Designing a minibinder against inosine-5'-monophosphate dehydrogenase

The target is this sequence from the inosine-5'-monophosphate dehydrogenase of Methanosarcinales: MELIAENMQVKDVMTRGVVTVPMESNAVEIAKAMADNSVSAIVAIEDNGETFGVISDVDILRKMKDKNWEIASVEDIMSDSVETINPSATVHDAAELMAAKKVHRLIVMSEETVGASYRPIGILSARDIIKQLFQK

The starting binder, 85 residues long, is: GKSDNIELIARFEGGIYRYDIYIDGDNEIDKKFISELKKEFPQAKVIDISGTKSPFAVLVELEVDSSEDAQKTMKIIRKYYPIPR

Folding the sequences together gives this model.
């Protein structure tokens, strides 16, 4: 990580913006949202506004071989754990977390402190970090 | 410019896409974005949210109900802002 400044933060590198679906969504609806917005990941949101998880295009592809994949739920599709990080965390910390948890994406959660709920504000991918190695 | 100072939250539910686009609104890139988006989608709402707890001054709201319009919306957004795939 020497090609990346030690104090570089997640918010400097992350994909700003999320495409979300309610937790009740099925695989076809999630795939449609991916295609229509040209994104490789979708964030599932609970009724209370909390982030439930992230679903990738590969997660959908894995499910497509199953019977009744079209109606598969968010829980059936996504990985077992959601991994999150603060926008003020360092990119070095993010890379360590990805490696330790064996995930390719972290959901970046809002740091709002007064009267605010946490909400997803972006996604940091391993690709985002890799691209940074060659940014001018 | 401040072309990468944006938060996008898009929600797909019940066949409808809702785009909440948070921007500063005071630079040339933001102004061109708003102009182009409203030209394509006159129903888009531009809301002053300065004075709230948001770090952004402007919220642009757009609701569309077709894949074609969702794709056009994202194409316009990506013309002005680096929203990765």
């Amino acid at each position: 990580m020497e090609l990346i400044a030690e104090n570089m933060q997640v918010k400097d590198v992350m994909t700003r913006g999320v495409v979300t679906v309610p937790m009740e969504s099925n695989a076809v609806e999630i795939a449609k949202a991916m295609a229509d917005n040209s994104v490789s990941a979708i964030v599932a949101i609970e009724d209370n506004g909390e982030t439930f998880g992230v679903i990738s295009d590969v997660d959908i592809l894995r499910k497509m071989k199953d019977k009744n994949w079209e109606i598969a739920s968010v829980e059936d599709i996504m990985s077992d754990s959601v991994e999150t990080i603060n926008p003020s965390a360092t990119v070095h910390d993010a890379a360590e977390l990805m490696a330790a948890k064996k995930v390719h994406r972290l959901i970046v959660m809002s740091e709002e402190t007064v009267g605010a709920s946490y909400r997803p504000i972006g996604i940091l991918s391993a690709r985002d970090i890799i691209k940074q190695l060659f940014q001018k | 410019g401040k072309s990468d100072n944006i938060e996008l939250i898009a929600r797909f539910e019940g066949g409808i896409y809702r785009y909440d686009i948070y921007i500063d609104g005071d630079n040339e890139i933001d102004k061109k974005f708003i102009s182009e988006l409203k030209k394509e989608f006159p129903q888009a709402k531009v809301i002053d949210i300065s004075g709230t707890k948001s770090p952004f001054a402007v919220l642009v709201e757009l609701e569309v109900d077709s894949s074609e319009d969702a794709q056009k919306t994202m194409k316009i957004i990506r013309k002005y802002y680096p929203i990765p795939r």

The site centers on the target's strand from Val18 to Pro22, which pairs with the binder's first strand. Around it lie a helix bearing Lys32, Ala33, Asp36 and Asn37, loops carrying Arg16 and Val39, and a strand with Arg119 and Ile121. None of these binders has been made or tested, so all structures and outcomes are computed.

Each candidate is built on the best design so far, the reference, and compared with it. Mutations are always in the binder; three-letter names denote target residues unless marked otherwise.

We begin with isoleucine 9 to lysine, tyrosine 17 to phenylalanine and arginine 85 to tryptophan. The isoleucine rests on Val18, the tyrosine hydrogen-bonds to Asp36 and the Lys32 backbone, and the arginine grazes Ser38 to Ser40. Candidate and reference bind about equally: true or false? False; predicted binding is far worse. Tryptophan finds Arg16 and Gly17, but lysine hardly reaches Val18, and phenylalanine, lacking a hydroxyl, loses both hydrogen bonds. Either loss could be responsible.

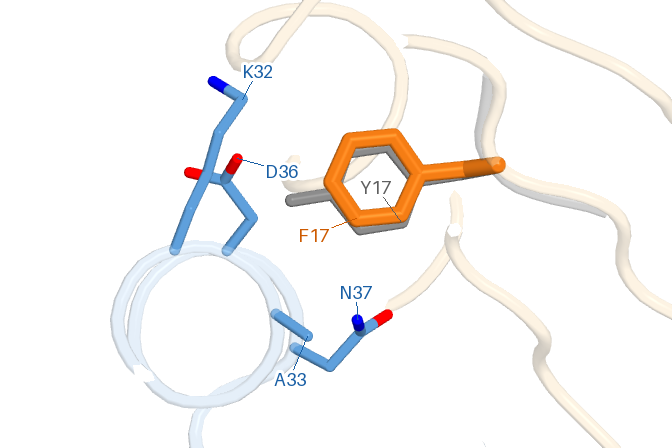
Tyrosine 17 to phenylalanine near Lys32 and Asp36, with the old side chain gray, the new one orange and target residues blue. Here and below, any dashes link polar atoms that lie close in one sampled model; some don't hold up in repeat predictions, and the text doesn't count them.

Take aspartate 4 to glutamate and glutamate 7 to aspartate. The first brushes Arg16 in a loop; the second lies against Ile121. Would binding suffer? No, it is predicted to improve, and this becomes the reference. Position 4 has no steady contact, but binder Asp7 keeps Ile121 and adds a salt bridge to Arg16. The shorter side chain probably positions its charge better.

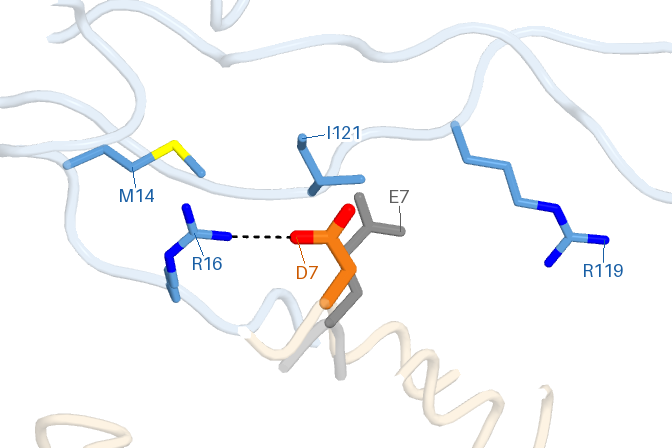
Glutamate 7 to aspartate, with Arg16, Arg119 and Ile121.

Now try arginine 11 to methionine, lysine 53 to isoleucine and isoleucine 83 to leucine. The arginine skims Thr20, Pro22 and Ile45, while the two loop residues touch Thr113 and Arg16 respectively. Weaker or stronger? Weaker, by prediction. Methionine settles on Thr20 and Pro22, and the new isoleucine adds Ala116, but leucine nearly loses Arg16. These mixed changes do not clearly explain the decline.

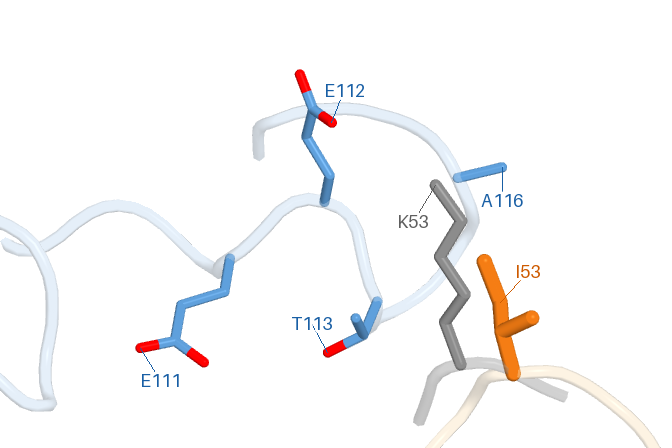
Lysine 53 to isoleucine, with Glu112, Thr113 and Ala116.

Consider phenylalanine 12 to alanine with arginine 78 to glutamine. The ring lies on Lys32 and Ala33; the arginine, in the binder's second helix, hydrogen-bonds to the backbone of Asn37 and Ser38. How would you describe the impact? Negative, the prediction says. Alanine keeps only the backbone pairing with Thr20, and glutamine scarcely reaches its partners. Both seem too short for the job.

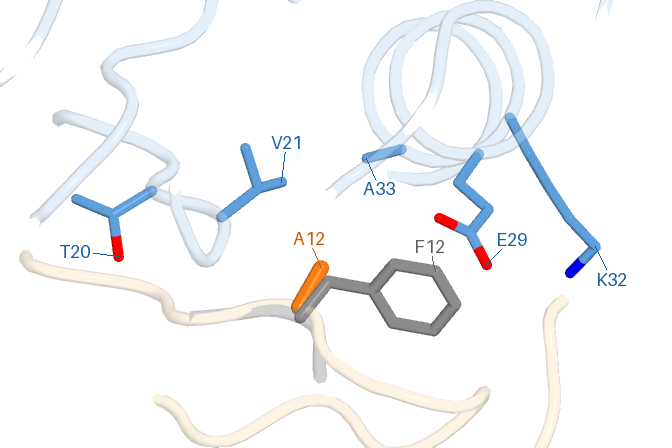
Phenylalanine 12 to alanine, with Thr20, Lys32 and Ala33.

What about isoleucine 6 to leucine and phenylalanine 12 to tyrosine? The isoleucine makes a backbone-mediated hydrogen bond with Arg16, and the ring covers Lys32 and Ala33. Is it true that binding stays about equal? True, as modelled, so the reference stands. Leucine loses the hydrogen bond, while tyrosine keeps the ring's contacts and reaches Glu29. There appears to be room for a hydroxyl.

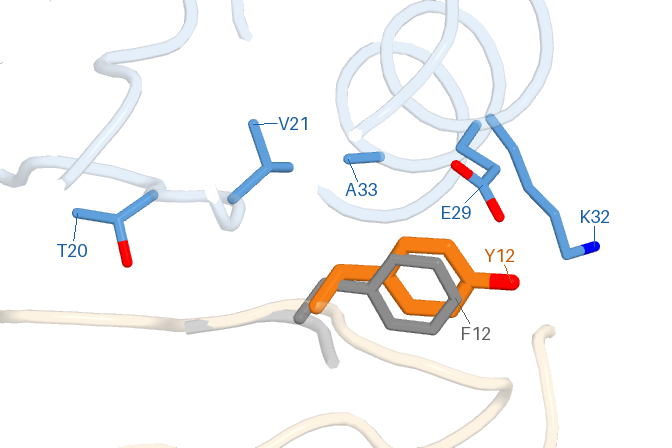
Phenylalanine 12 to tyrosine, with Glu29, Lys32 and Ala33.

Suppose we change alanine 10 to leucine and tyrosine 19 to threonine. The alanine pairs with the backbone of Val18 and Thr20 and touches Val19; the tyrosine hydrogen-bonds to Asn37. Does binding suffer? Yes, severely in the prediction, which yields no reliable arrangement of the complex. With no contacts to read, we can only guess that leucine crowds the paired strands or that threonine falls short of Asn37.

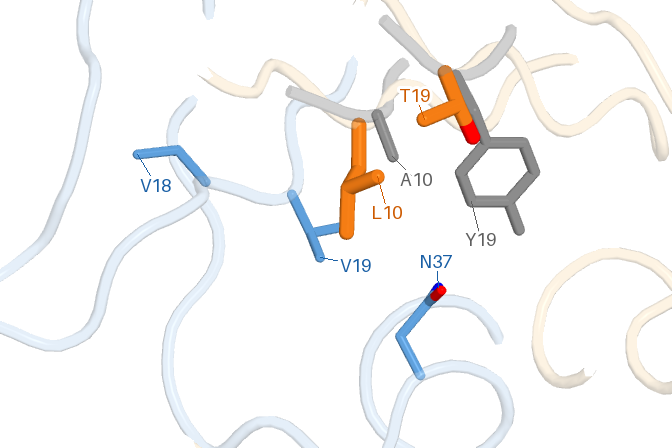
Alanine 10 to leucine and tyrosine 19 to threonine, with Val18, Val19 and Asn37.

Next come alanine 10 to valine and arginine 11 to histidine. The alanine sits against Val19, and the arginine only skims Thr20, Pro22 and Ile45. Weaker than the reference, or stronger? Stronger is the prediction, and both mutations carry forward. Valine preserves the pairing. Histidine hydrogen-bonds to Thr20 and nestles against Val21, Pro22 and Ile45, while binder Ile9 gains Arg119 and Ile121. Valine's preference for strands and histidine's compact fit may both help.

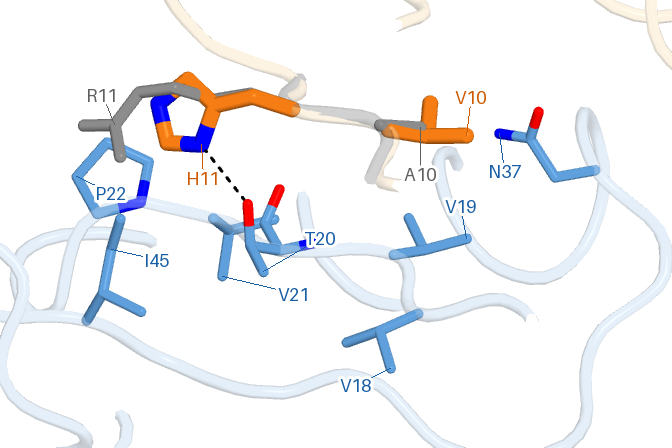
Alanine 10 to valine and arginine 11 to histidine, with Val19, Thr20, Pro22 and Ile45.

How would you rate histidine 11 to tyrosine with phenylalanine 12 to aspartate? These replace the side chain bonded to Thr20 and the ring on Lys32 and Ala33. The predicted effect is strongly negative. Tyrosine gives up Thr20 for a hydrogen bond to Arg119. Aspartate bonds to Asn37, which binder Tyr19 loses, and sits close to Asp36. Repulsion between the two acids is a plausible contributor.

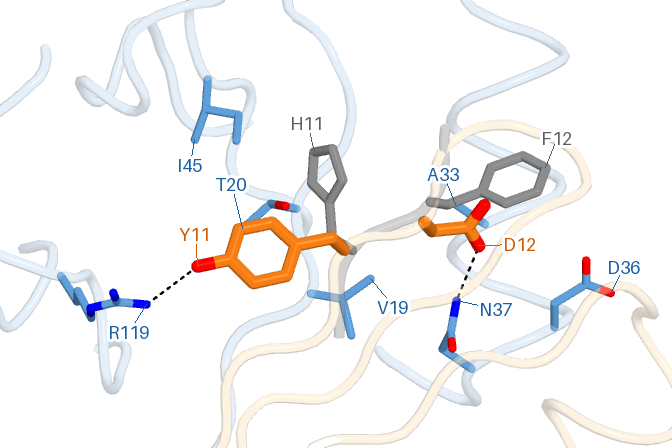
Phenylalanine 12 to aspartate and histidine 11 to tyrosine, with Thr20, Asp36, Asn37 and Arg119.

Here are glutamate 13 to leucine, isoleucine 49 to methionine and proline 84 to leucine. The glutamate touches Pro22, the isoleucine nothing consistently, and the proline Thr15. Binding is about equal: true or false? True in the model, and we keep the reference. Positions 13 and 49 behave as before. Leucine 84, with the backbone NH that proline lacks, bonds to Arg16 and contacts Gly17 and Val39. Lost contacts along the binder's first strand may offset this.

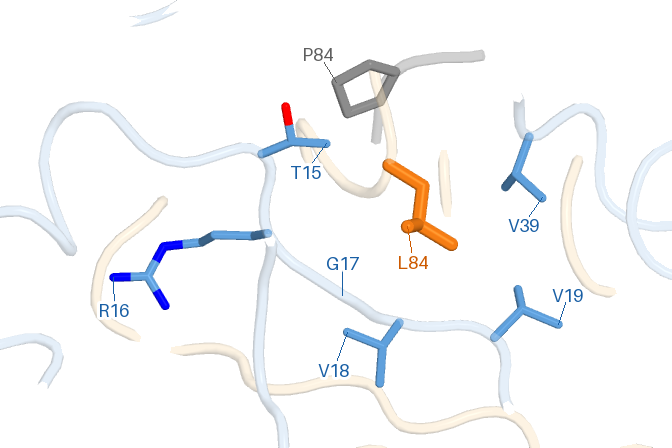
Proline 84 to leucine, with Thr15, Arg16, Gly17 and Val39.

If we make valine 10 to alanine, histidine 11 to arginine and lysine 45 to glutamate, does binding suffer? The valine touches Val19, the histidine holds Thr20, and the lysine has no regular partner. Yes, it is expected to suffer. Alanine keeps the pairing, arginine makes only glancing contact, and glutamate stays clear of the target. Undoing the earlier gains at 10 and 11 is the likeliest cause.

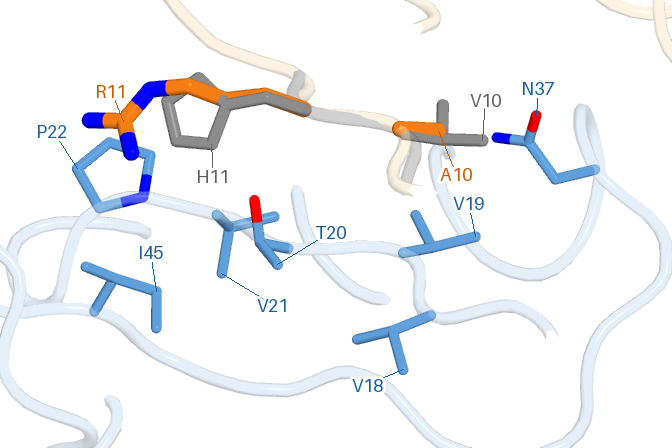
Valine 10 to alanine and histidine 11 to arginine, with Val19, Thr20 and Pro22.

Now take glutamate 4 to aspartate, histidine 11 to arginine and proline 84 to glutamine. In this reference they contact Arg16, Thr20 and Thr15 respectively. Weaker or stronger? Neither; predicted binding is roughly equal, and nothing is adopted. Arginine again loses histidine's bonds, but aspartate and glutamine each gain a hydrogen bond with Arg16 through backbone atoms. Those may compensate, or the retained binder Val10 may matter more than the histidine.

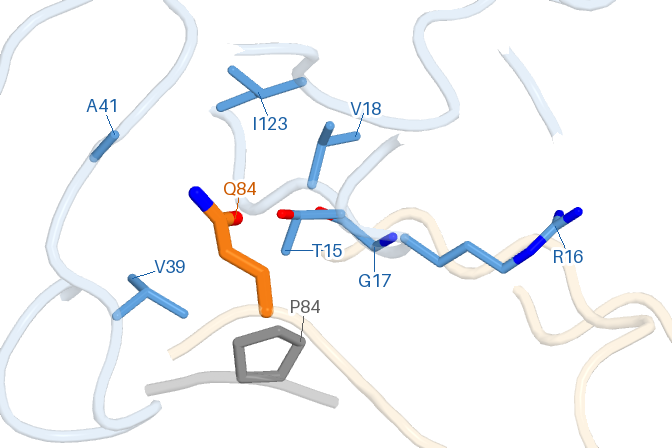
Proline 84 to glutamine, with Thr15, Arg16 and Val39.

Consider histidine 11 to phenylalanine, tyrosine 19 to leucine and lysine 53 to glycine. The first two hydrogen-bond to Thr20 and Asn37 respectively, and the lysine brushes Glu112. What is the impact? Negative, as computed. Phenylalanine merely leans on Thr20, while leucine and glycine have no lasting contact. None can hydrogen-bond through its side chain, and the lost link to Asn37 may be especially costly.

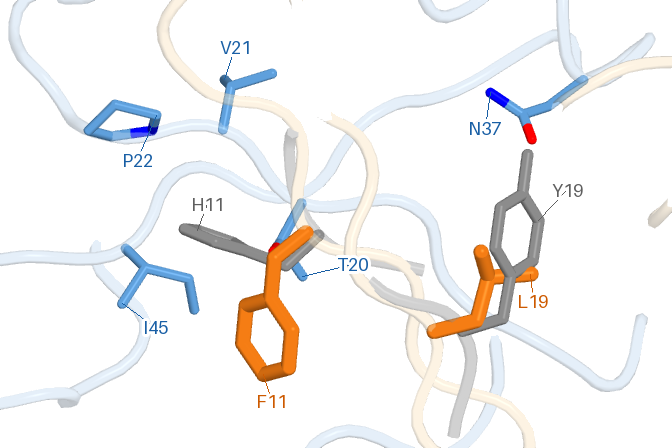
Histidine 11 to phenylalanine and tyrosine 19 to leucine, with Thr20, Pro22 and Asn37.

Try histidine 11 to leucine with tyrosine 22 to isoleucine. The histidine bonds to Thr20 and touches Val21, Pro22 and Ile45; the tyrosine grazes Arg119. True or false: binding is about equal? True, by prediction, and the reference stays. Leucine retains only Val21, and isoleucine makes no steady contact. The contacts do not explain this tolerance, but histidine's hydrogen bonds appear dispensable.

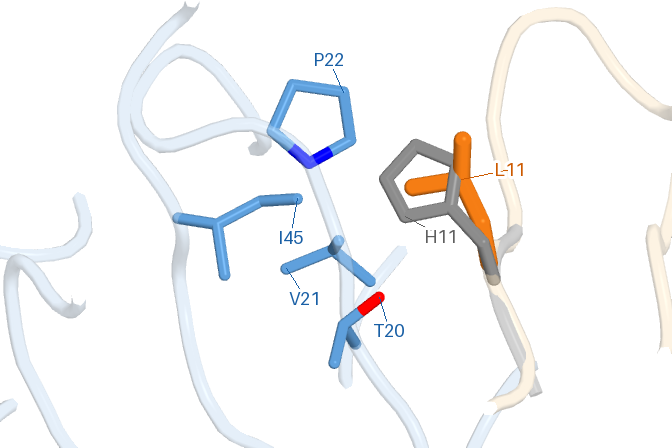
Histidine 11 to leucine, with Thr20, Val21, Pro22 and Ile45.

Suppose we make isoleucine 49 to phenylalanine and serine 67 to asparagine. The isoleucine has no stable partner, and the serine, in the second helix, hydrogen-bonds to Lys32 and Asp36. Would binding suffer? Yes, predicted binding falls sharply. Phenylalanine reaches Val114, asparagine bonds only to the Asp36 backbone, and binder Val10 and His11 each lose a hydrogen bond with Thr20. Either larger side chain might nudge the binder out of position.

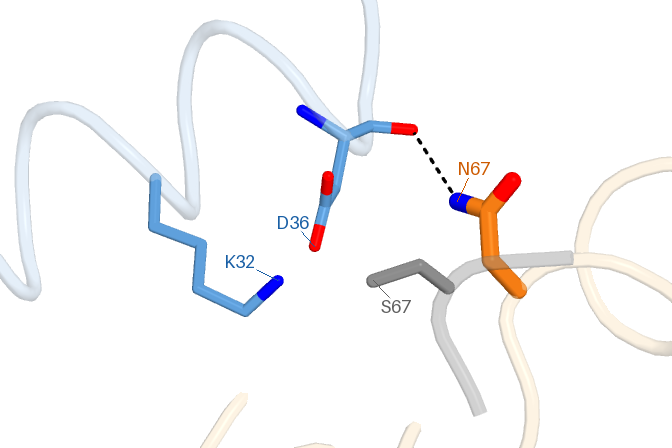
Serine 67 to asparagine, with Lys32 and Asp36.

In the binder's tail we try proline 82 to valine, isoleucine 83 to valine and proline 84 to methionine. The first has no steady contact, the second skims Arg16 and Gly17, and the third touches Thr15. Weaker or stronger? Stronger, as modelled, making this the reference. Both valines only brush Arg16. Methionine pairs with its backbone and spreads over Arg16, Gly17, Val18 and Val39, while binder Glu4 and Arg85 gain hydrogen bonds with Arg16 and Ser40. Leucine made similar contacts without a net gain, so methionine's reach and the removal of proline 82 may both matter.

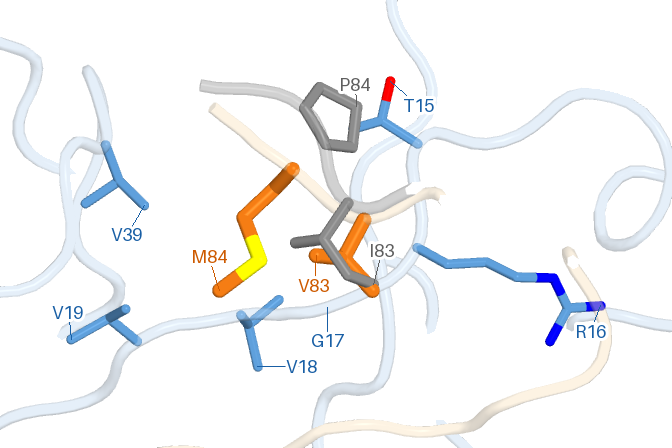
Proline 84 to methionine and isoleucine 83 to valine, with Arg16, Gly17, Val18 and Val39.

How would you judge leucine 8 to glycine with valine 10 to isoleucine? Both pair with the Val18 backbone, and the valine also holds Val19 and Thr20. The expected impact is negative. The pairing survives, but binder Tyr19 loses Asn37 and binder Met84 no longer rests on Arg16. Binder Arg85 gains a salt bridge to Asp128 yet approaches the like-charged Lys131. Glycine may loosen the strand, or isoleucine may crowd its neighbors.

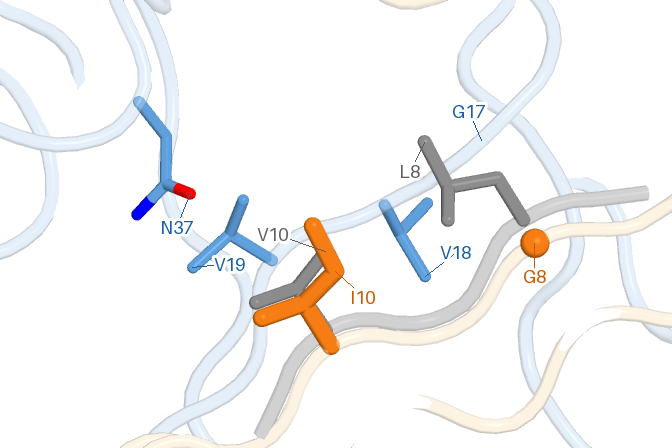
Valine 10 to isoleucine and leucine 8 to glycine, with Val18, Val19 and Asn37.

Take phenylalanine 12 to leucine and proline 55 to alanine. The ring covers Glu29, Lys32 and Ala33, and the proline grazes Glu112. Binding is about equal: true or false? True, the model says, so the reference holds. Alanine still grazes Glu112, and leucine keeps the Thr20 pairing and Ala33. A sizeable hydrophobic side chain seems sufficient here.

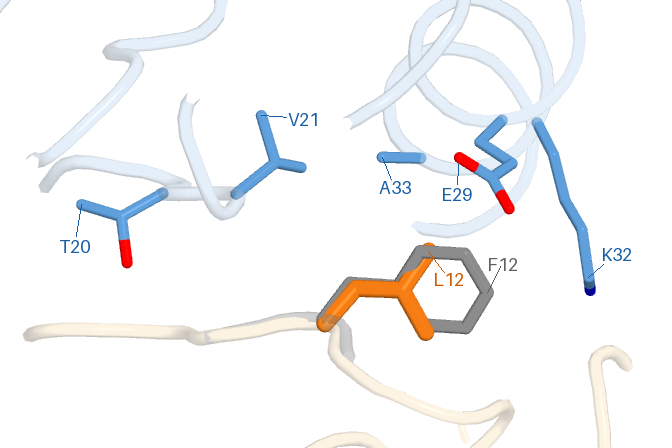
Phenylalanine 12 to leucine, with Glu29, Lys32 and Ala33.

The best design overall carries binder Glu4, Asp7, Val10, His11, Val82, Val83 and Met84. It is predicted to bind far better than the start, with a confidently modelled interface: GKSENIDLIVHFEGGIYRYDIYIDGDNEIDKKFISELKKEFPQAKVIDISGTKSPFAVLVELEVDSSEDAQKTMKIIRKYYVVMR

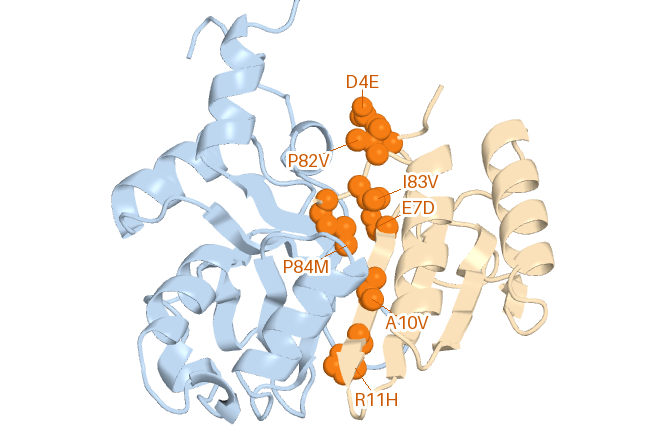
The final complex, with the target pale blue, the binder pale orange and side chains that differ from the start as orange spheres.

So what does this target want? Since mutations always came in groups, individual preferences are inferences. The predictions favor a binder strand, positions 8 to 12, paired with Val18 to Thr20. Along it they favor aspartate at 7 for Arg16, hydrophobic isoleucine at 9, valine at 10 against Val19, histidine or perhaps leucine at 11, and phenylalanine, tyrosine or leucine at 12 over Ala33.

Facing the target's helix, they favor hydrogen bonds from binder Tyr17, Tyr19, Ser67 and Arg78 to Lys32, Asp36, Asn37 and Ser38. In the tail they favor valines at 82 and 83, then methionine at 84, offering a backbone NH to Arg16 and a flexible hydrophobic side chain to Val18 and Val39.

They argue against glycine at 8, anything larger than valine at 10, alanine or an acid at 12, extra bulk at 67, and removing the side-chain hydrogen bonds that hold the target's helix.